An arginine stands at the edge of a leucine-rich helical surface on this bacterial Mut7-C RNase domain-containing protein. Its side chain offers a binder both a positive charge to pair with and a hydrocarbon stem to lean against.

The target sequence: MRFILTKELGRLSRWLRILGFDTVYFKEENYSKLLLLALREERIIITRNKTLAERVAAKAVYLKEENLPEQLKKVIKRLNLKIEENKMFSRCVICNKSLEEIEKEKVKERVPEYVYRTQEDFMECPQCKRVYWPGSHWQNIREALNKAGVK

The starting design, a 92-residue minibinder: GFSEEEEKEFEDALLDFQIDILKVAQSGDPSALSKKRRERVLEIAKKNFSDEDYKAFRKLVNKVDPKDKDSLYNNGQKILDLWDKIKRRRRR

Computed backbone of the complex, before any changes:
Amino acid sequence: MRFILTKELGRLSRWLRILGFDTVYFKEENYSKLLLLALREERIIITRNKTLAERVAAKAVYLKEENLPEQLKKVIKRLNLKIEENKMFSRCVICNKSLEEIEKEKVKERVPEYVYRTQEDFMECPQCKRVYWPGSHWQNIREALNKAGVK
Amino acid sequence: GFSEEEEKEFEDALLDFQIDILKVAQSGDPSALSKKRRERVLEIAKKNFSDEDYKAFRKLVNKVDPKDKDSLYNNGQKILDLWDKIKRRRRR
């Protein structure tokens, strides 16, 4: 399931990417362009614009909620999303690109020494080259999911 | 040219028409493409576009075929490109 979010939902877009969902963050106010992109890429629209959501109907999720945990709860419940641990950190939170495995030796001077010493599996964004690994991210994700009422 | 109010009226009618295109593409139901909303966007364009721009716009709108998925995507993009061109000329 793929998403496109209007510009006021920047934090939500990053969290949906952390959870492994292909998520476009659409920063422009031109909703006709947003609709064309949603059409071409088969994306569900998520927005705090009530009028837009009502006019689009079944392929839009309206979020009156301002805080992230309630937004996550609403999206997960409304769309019956399956949160799978093996898909977490499969996407770059900045570029929305699928991450690729990278050899540990190639990240030696690109991550903090304690991370390099304690982690064996590394992922890299092919576009921005940002390096990702499991570890403390699980605790932060679990806390955010607990606040959203998701286990 | 357009006043700000006429531009907003046109863009709202165009958005409704684009939403119909999205609904057809997602549901496969041709009836989601409203004849009334199509005629509304054409009527506003006829009142406010030059004759040349209106003829081009009407041709693109009429090429949107709910039974032809490629026509939904291709003509949707061309309609937006034409409107952007018209707006740029107006602001000169």
């Amino acid at each position: 399931m793929r998403f496109i979010l209007t510009k006021e939902l920047g934090r939500l877009s990053r969290w949906l990417r952390i959870l492994g969902f292909d998520t476009v963050y659409f920063k422009e106010e031109n909703y006709s362009k947003l609709l064309l992109l949603a059409l071409r890429e088969e994306r569900i629209i998520i927005t705090r614009n009530k009028t837009l959501a009502e006019r689009v109907a079944a392929k839009a999720v309206y979020l009156k909620e301002e805080n992230l945990p309630e937004q996550l709860k609403k999206v997960i419940k409304r769309l019956n999303l399956k949160i799978e641990e093996n898909k977490m950190f499969s996407r770059c939170v900045i570029c929305n690109k699928s991450l690729e495995e990278i050899e540990k030796e190639k990240v030696k001077e690109r991550v903090p020494e304690y991370v390099y010493r304690t982690q064996e599996d590394f992922m890299e964004c092919p576009q921005c080259k940002r390096v990702y690994w499991p570890g403390s991210h699980w605790q932060n994700i679990r806390e955010a999911l607990n606040k959203a009422g998701v286990k | 040219g357009f006043s700000e109010e006429e531009e907003k009226e046109f863009e709202d009618a165009l958005l409704d028409f684009q939403i119909d295109i999205l609904k057809v593409a997602q549901s496969g139901d041709p009836s989601a493409l409203s004849k009334k909303r199509r005629e509304r966007v054409l009527e506003i364009a006829k009142k406010n576009f030059s004759d040349e721009d209106y003829k081009a716009f009407r041709k693109l709108v009429n090429k949107v075929d709910p039974k032809d998925k490629d026509s939904l995507y291709n003509n949707g993009q061309k309609i937006l490109d034409l409107w952007d061109k018209i707006k740029r000329r107006r602001r000169r």

Every structure and binding effect described here is a computed estimate, and none has been measured.

The binder's first helix meets that arginine, Arg55, with Asp12 and Asp16, and lays Leu15, Ile19 and Leu22 across the target's Tyr31, Leu35, Leu39 and Val56. Its fourth helix covers the target's Ser32, Lys33, Leu36 and Arg40. Each candidate is made from the running best and compared with it. Replacements are always in the binder.

The first candidate combines Leu22→Glu and Lys23→Ile. Leu22 rests on the target's Leu39, while Lys23 touches Val56 and hydrogen-bonds to the backbone of Arg55. The pair is predicted to weaken binding greatly, and no reliable complex emerges. A carboxylate beside a leucine and the loss of a hydrogen bond are both plausible causes.

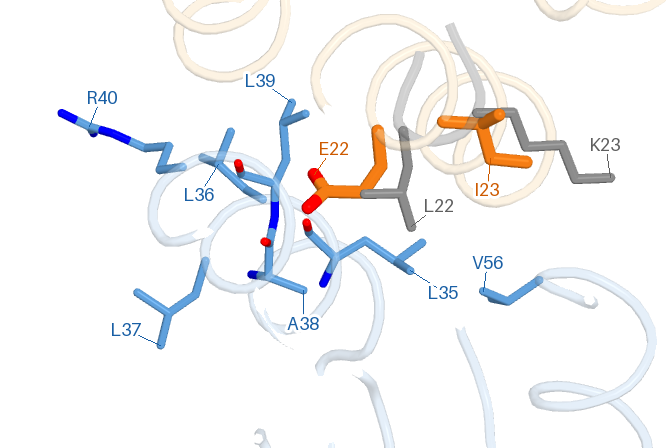
Leu22→Glu and Lys23→Ile, overlaid on the earlier pose near Leu35, Leu39 and Val56, with old side chains gray, new ones orange and target residues blue. The close-ups each come from a single predicted structure, whose polar contacts are dashed; some don't hold up in repeat predictions, and the text doesn't count them.

Leu15→Phe comes with Leu80→Val. Leu15 lies against the target's Tyr31, Leu35 and Arg55, and Leu80 spans Ser32, Lys33 and Leu36. Predicted binding is essentially unchanged, so the starting design stays. The ring additionally reaches Ser32 and Leu52, whereas the shorter valine keeps only Leu36; gain and loss may cancel.

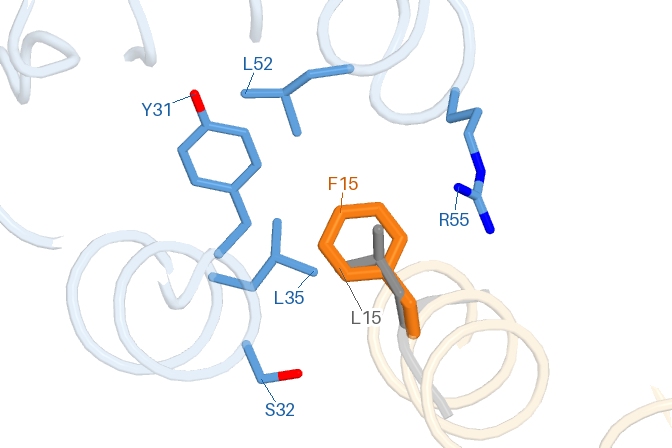
Leu15→Phe among the target's Tyr31, Ser32, Leu35, Leu52 and Arg55.

Next are Ile19→Val and Gly76→Gln. The isoleucine contacts the target's Leu35, Arg55 and Val56, and the glycine only grazes Leu36. This candidate is predicted to strengthen binding and becomes the running best. Val19 retains just Arg55, but Gln76 now leans on Leu36, and the binder's Gln18 hydrogen-bonds to Ser32. Filling the space above Leu36 may help, although the two replacements cannot be separated.

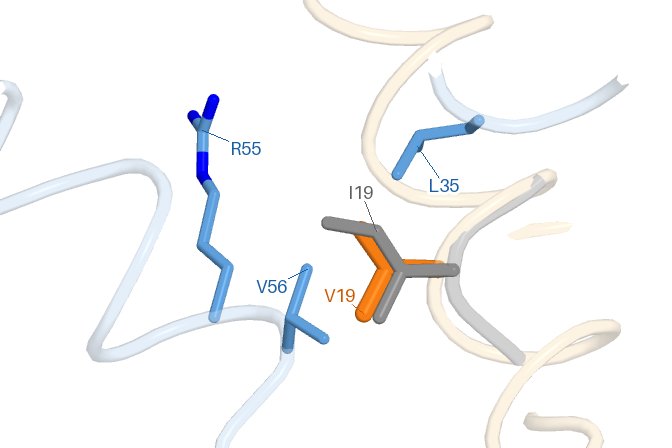
Ile19→Val beside the target's Leu35, Arg55 and Val56.

Gln18→Met and Tyr73→Phe each remove a polar group. Gln18 hydrogen-bonds to the target's Ser32 and touches Leu35, while Tyr73 lies against Arg40. Together they are predicted to strengthen binding, and both are carried forward. Met18 covers Ser32 and Leu36, and Phe73 spreads over Leu36, Leu39 and Arg40, with a backbone hydrogen bond involving the arginine. The binder's Glu11, Leu14 and Leu15 also gain contacts around Asn30 and Ser32. More complete burial of the target's leucines is a likely explanation.

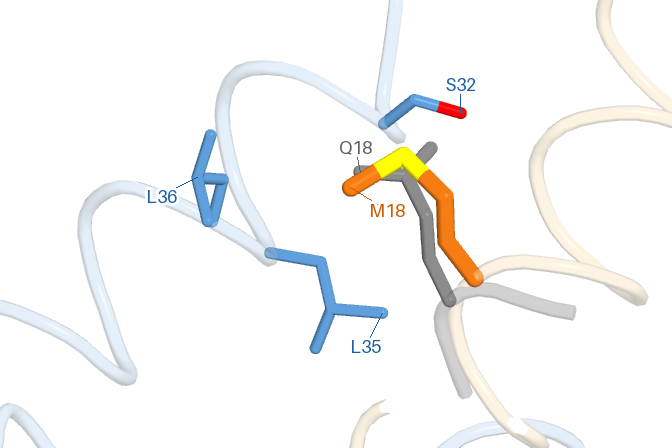
Gln18→Met near the target's Ser32, Leu35 and Leu36.

Glu11→Thr, Leu14→Ile and Phe73→Met alter the residues meeting the target's Asn30, Ser32 and the Leu36–Leu39–Arg40 patch, respectively. The trio is predicted to weaken binding severely, leaving the binder without a dependable placement. Two side chains branched at the β-carbon may strain the first helix, and flexible methionine may substitute poorly for a flat ring.

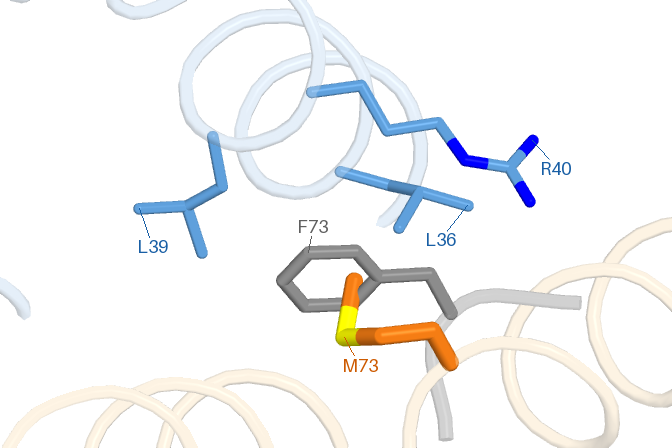
Phe73→Met, overlaid on the earlier pose by the target's Leu36, Leu39 and Arg40.

In Glu6→Gly with Gln26→Leu, the glutamate has no lasting target contact and the glutamine merely brushes Lys59. The result is a large predicted weakening of binding. Leu26 does settle against Lys59, but the binder's Glu11 leaves Asn30 and Phe73 leaves Leu36. Glycine could loosen the first helix, a cost that need not involve touching the target.

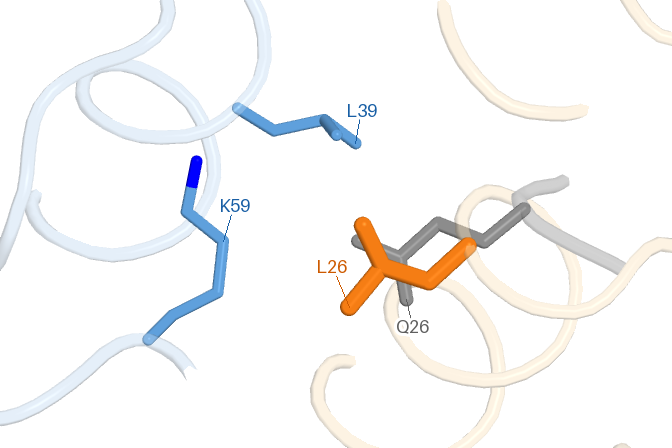
Gln26→Leu near the target's Leu39 and Lys59.

Another candidate pairs Val19→Leu, at a contact with the target's Arg55, with Gln26→Ile, at the faint contact with Lys59. Binding is predicted to stay about level, and neither is kept. Leu19 only skims Arg55 and Val56, and Ile26 has no regular partner. The binder shifts, bringing its Glu11 and Leu14 onto Leu36 and taking Leu15 off Tyr31, apparently exchanging one fit for a comparable one.

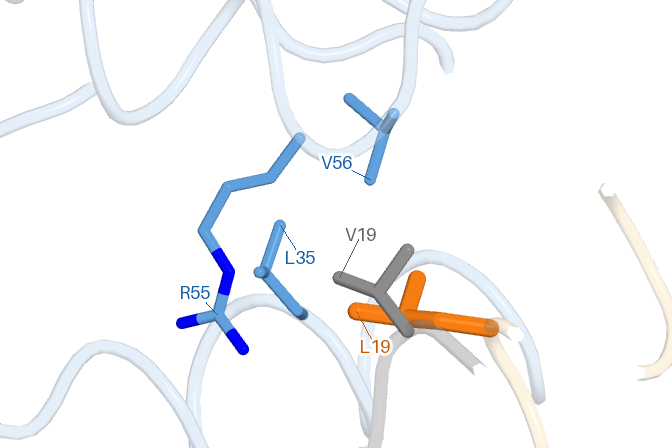
Val19→Leu beside the target's Leu35, Arg55 and Val56.

Asp16→Asn, Gln26→Ala and Leu80→Pro change a salt bridge to the target's Arg55, the light touch on Lys59, and the cover over Ser32, Lys33 and Leu36. They are predicted to weaken binding drastically, and the docking becomes uncertain. Asparagine cannot supply the charge, and proline lacks the amide hydrogen that a helix needs, so either could be responsible.

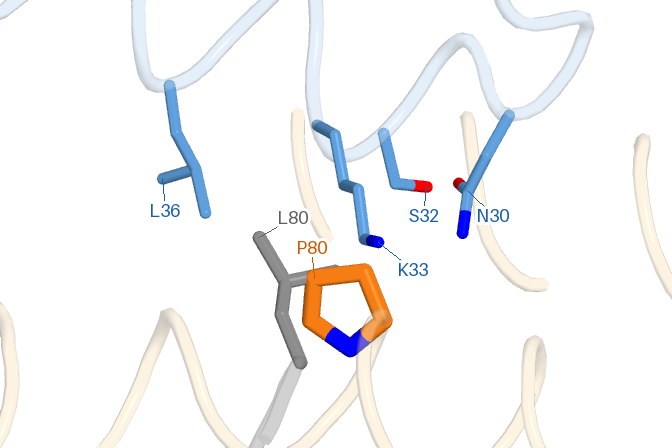
Leu80→Pro by the target's Asn30, Ser32, Lys33 and Leu36.

Leu15→Asp, Leu22→Phe and Asp84→Asn follow. Leu15 sits against the target's Tyr31 and Arg55, Leu22 against Leu39, and Asp84 forms a salt bridge with Lys33. Predicted binding falls steeply, with no trustworthy arrangement of the two proteins. A charge in a hydrophobic site, a ring that may be too bulky and a lost ion pair are all suspects.

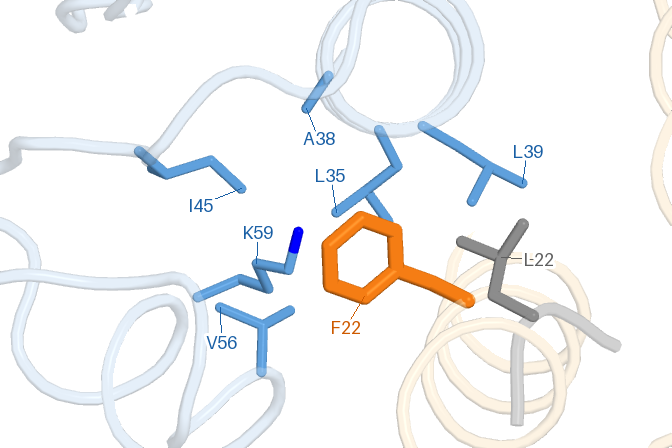
Leu22→Phe amid the target's Leu35, Ala38, Leu39 and Val56.

Met18→Glu is joined by Trp83→Phe. The methionine covers the target's Ser32 and Leu36, and the tryptophan hardly reaches Asn30. This combination is predicted to weaken binding. Glu18 hydrogen-bonds to Ser32 but leaves Leu36, and Phe83 makes no consistent contact. The binder's Glu11, Leu14 and Leu15 lose their added contacts around Asn30 and Ser32, which the new hydrogen bond seemingly does not repay.

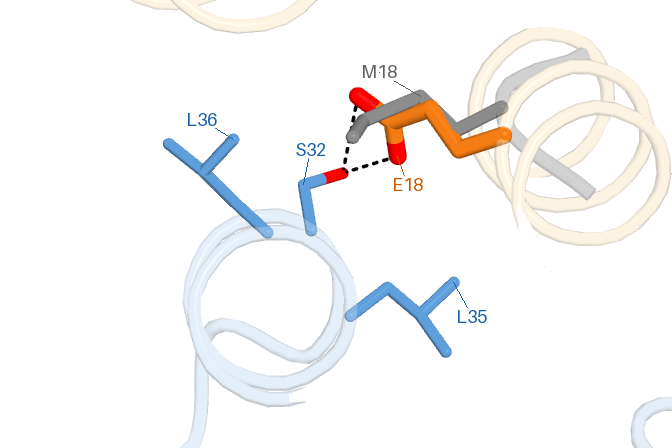
Met18→Glu near the target's Ser32, Leu35 and Leu36.

Met18→Gln restores the original residue, alongside Leu80→Ile; both outgoing side chains touch the target's Ser32 and Leu36, and Leu80 also Lys33. The candidate is predicted to weaken binding considerably. Ile80 keeps the leucine's partners, while Gln18 repeats the glutamate's pattern, bonding to Ser32 as the neighboring contacts fall away. That pattern may contribute, but the contacts do not explain the size of the drop.

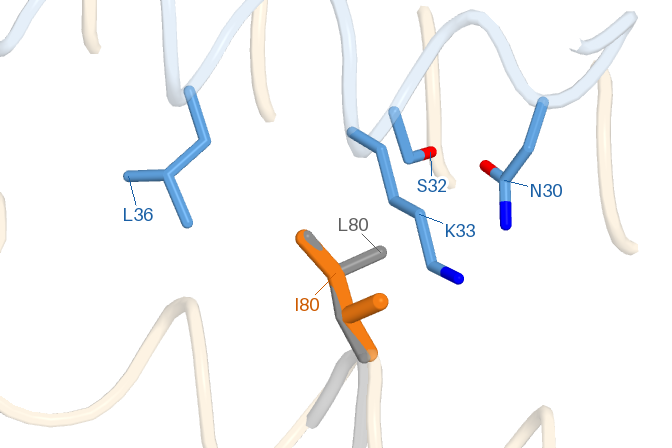
Leu80→Ile by the target's Asn30, Ser32, Lys33 and Leu36.

Leu15→Met, Phe73→Glu and Leu80→Glu replace one residue lying on the target's Tyr31 and Arg55 and two that flank Leu36. A major predicted weakening of binding follows, and no credible complex forms. Although Arg40 and Lys33 offer positive charge nearby, the glutamates probably pay too much to shed water beside the leucines.

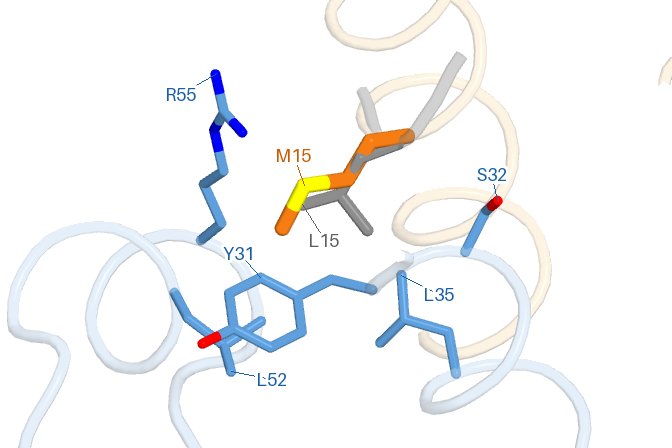
Leu15→Met among the target's Tyr31, Ser32, Leu35, Leu52 and Arg55.

Phe73→Leu and Asn74→Arg both concern the target's Arg40, to which Asn74 hydrogen-bonds and against which Phe73 lies while covering Leu36 and Leu39. Predicted binding hardly moves, and the running best stands. Leu73 holds only Leu36, and Arg74 finds no stable partner. The ring and these Arg40 contacts thus appear dispensable, perhaps provided that Leu36 stays covered.

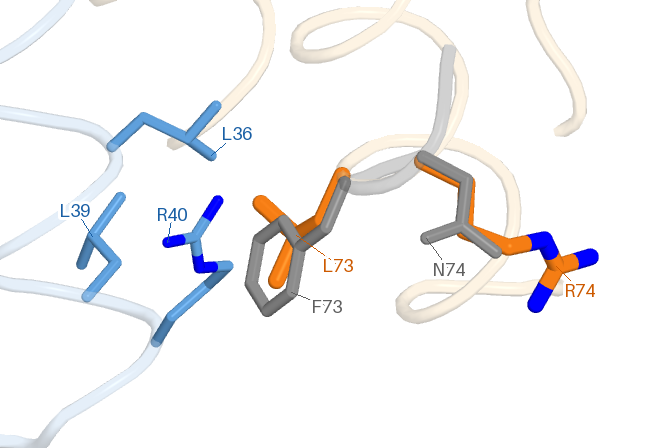
Phe73→Leu and Asn74→Arg facing the target's Leu36, Leu39 and Arg40.

Glu11→Arg reverses a charge next to the target's Asn30, and Phe73→Ile removes the ring from Leu36, Leu39 and Arg40. The two are predicted to weaken binding sharply, with no well-defined binding mode. Since leucine is tolerated at 73, hydrophobicity is unlikely to be the issue. Isoleucine's branching may fit badly, or the arginine may be repelled by this basic surface.

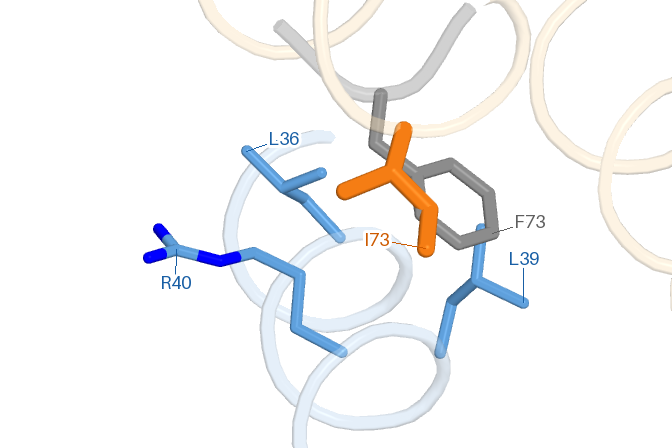
Phe73→Ile facing the target's Leu36, Leu39 and Arg40.

Met18→Ser, Gln26→Ile and Leu80→Gln change two residues lying on the target's Ser32 and Leu36 and one at the fringe of Lys59. The prediction shows no appreciable change in binding, and the set is not adopted. Ser18 still touches Ser32, and Ile26 is again disengaged. Gln80 hydrogen-bonds to Asn30 and Ser32 while resting on Lys33, which may offset the lost coverage of Leu36.

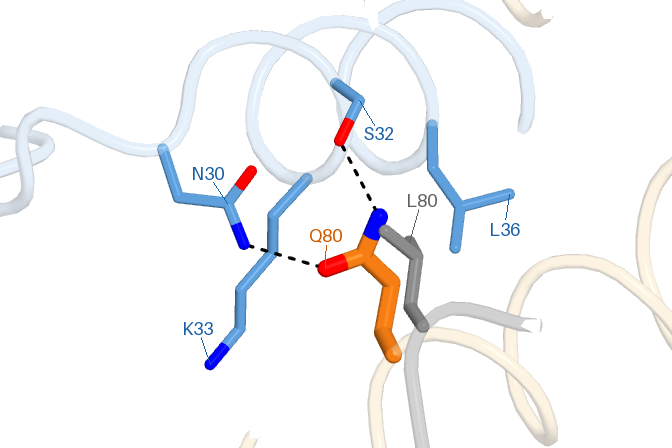
Leu80→Gln by the target's Asn30, Ser32, Lys33 and Leu36.

Leu22→Ala comes with Ala25→Ile and Ala56→Glu. Leu22 contacts the target's Leu39, and neither alanine is regularly at the interface. These replacements are predicted to strengthen binding and give a new running best. Despite its size, Ala22 touches both Leu35 and Leu39; Ile25 grazes Leu39, Glu56 stays clear, and the binder's Gln26 meets Lys59. A smaller residue may let the helix sit closer, though credit belongs to the group.

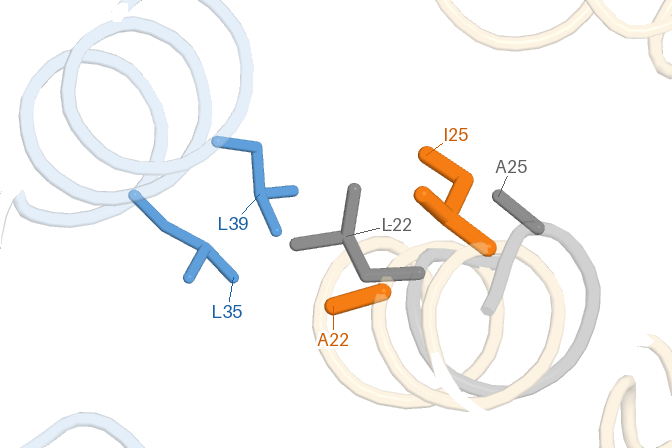
Leu22→Ala and Ala25→Ile beside the target's Leu35 and Leu39.

Glu11→Thr returns, now with Leu80→Thr. Here Glu11 only skirts the target's Asn30 and Ser32, while Leu80 still spans Ser32, Lys33 and Leu36. Binding is predicted to weaken substantially. Thr11 is out of steady contact, Thr80 misses Leu36, and the binder's Val19 and Ala22 slip off Arg55 and Leu35, respectively. Threonine's modest helix propensity may unsettle both binding helices.

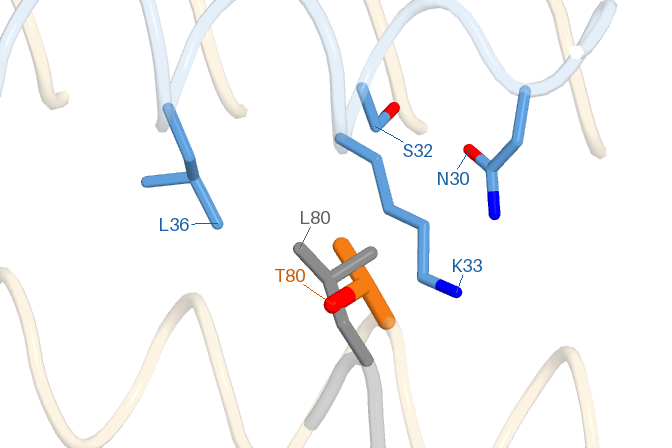
Leu80→Thr by the target's Asn30, Ser32, Lys33 and Leu36.

Ser34→Thr, Val41→Leu and Val64→Ile affect two binder loops and the second helix, at positions with no sustained target contact. They are predicted to strengthen binding and are kept. The new residues also stay off the target, and the only gain is firmer contact of the binder's Met18 with Leu36. The interface explains little here; better internal packing is one possibility.

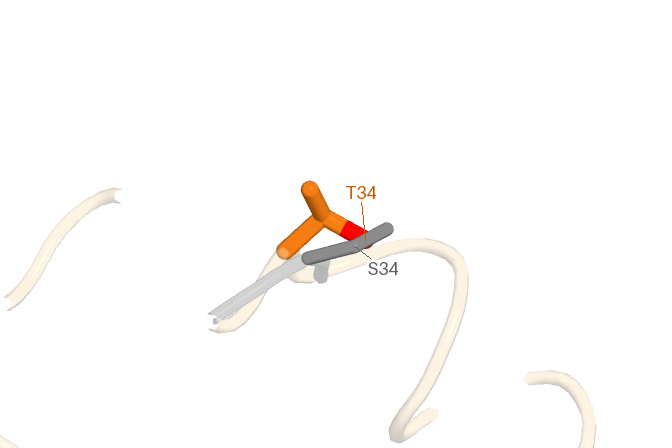
Ser34→Thr, with no target residue near enough to be drawn.

That candidate is the best overall, with a confidently modelled interface and much stronger predicted binding than the starting design.

Its sequence: GFSEEEEKEFEDALLDFMVDIAKVIQSGDPSALTKKRRERLLEIAKKNFSDEDYKEFRKLVNKIDPKDKDSLFNNQQKILDLWDKIKRRRRR

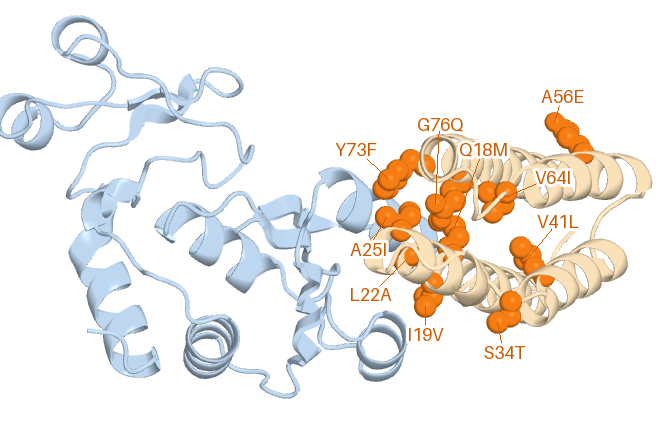
The final complex, with the target pale blue, the binder pale orange and side chains that differ from the start as orange spheres.

The predictions favor a binder that covers the target's Leu35, Leu36 and Leu39 with uncharged side chains and puts acidic residues at the margins: Asp12 and Asp16 for Arg55, and Asp84 for Lys33. On the binder's first helix, they favor a hydrophobic residue at 15 against Tyr31, methionine at 18 over Ser32 and Leu36, and compact valine and alanine at 19 and 22. On the fourth, Phe73, Gln76, Gln77 and Leu80 surround Leu36. Leucine at 73 and glutamine or valine at 80 appear tolerable in the combinations tried, and the supporting scaffold also seems to matter.

Because replacements come in groups, the cautions are inferences. The predictions disfavor acidic residues at hydrophobic positions 15, 22, 73 and 80, a bulky ring at 22, and glycine or proline introduced into the binding helices. They also favor keeping Glu11, since every candidate that replaces it fares much worse.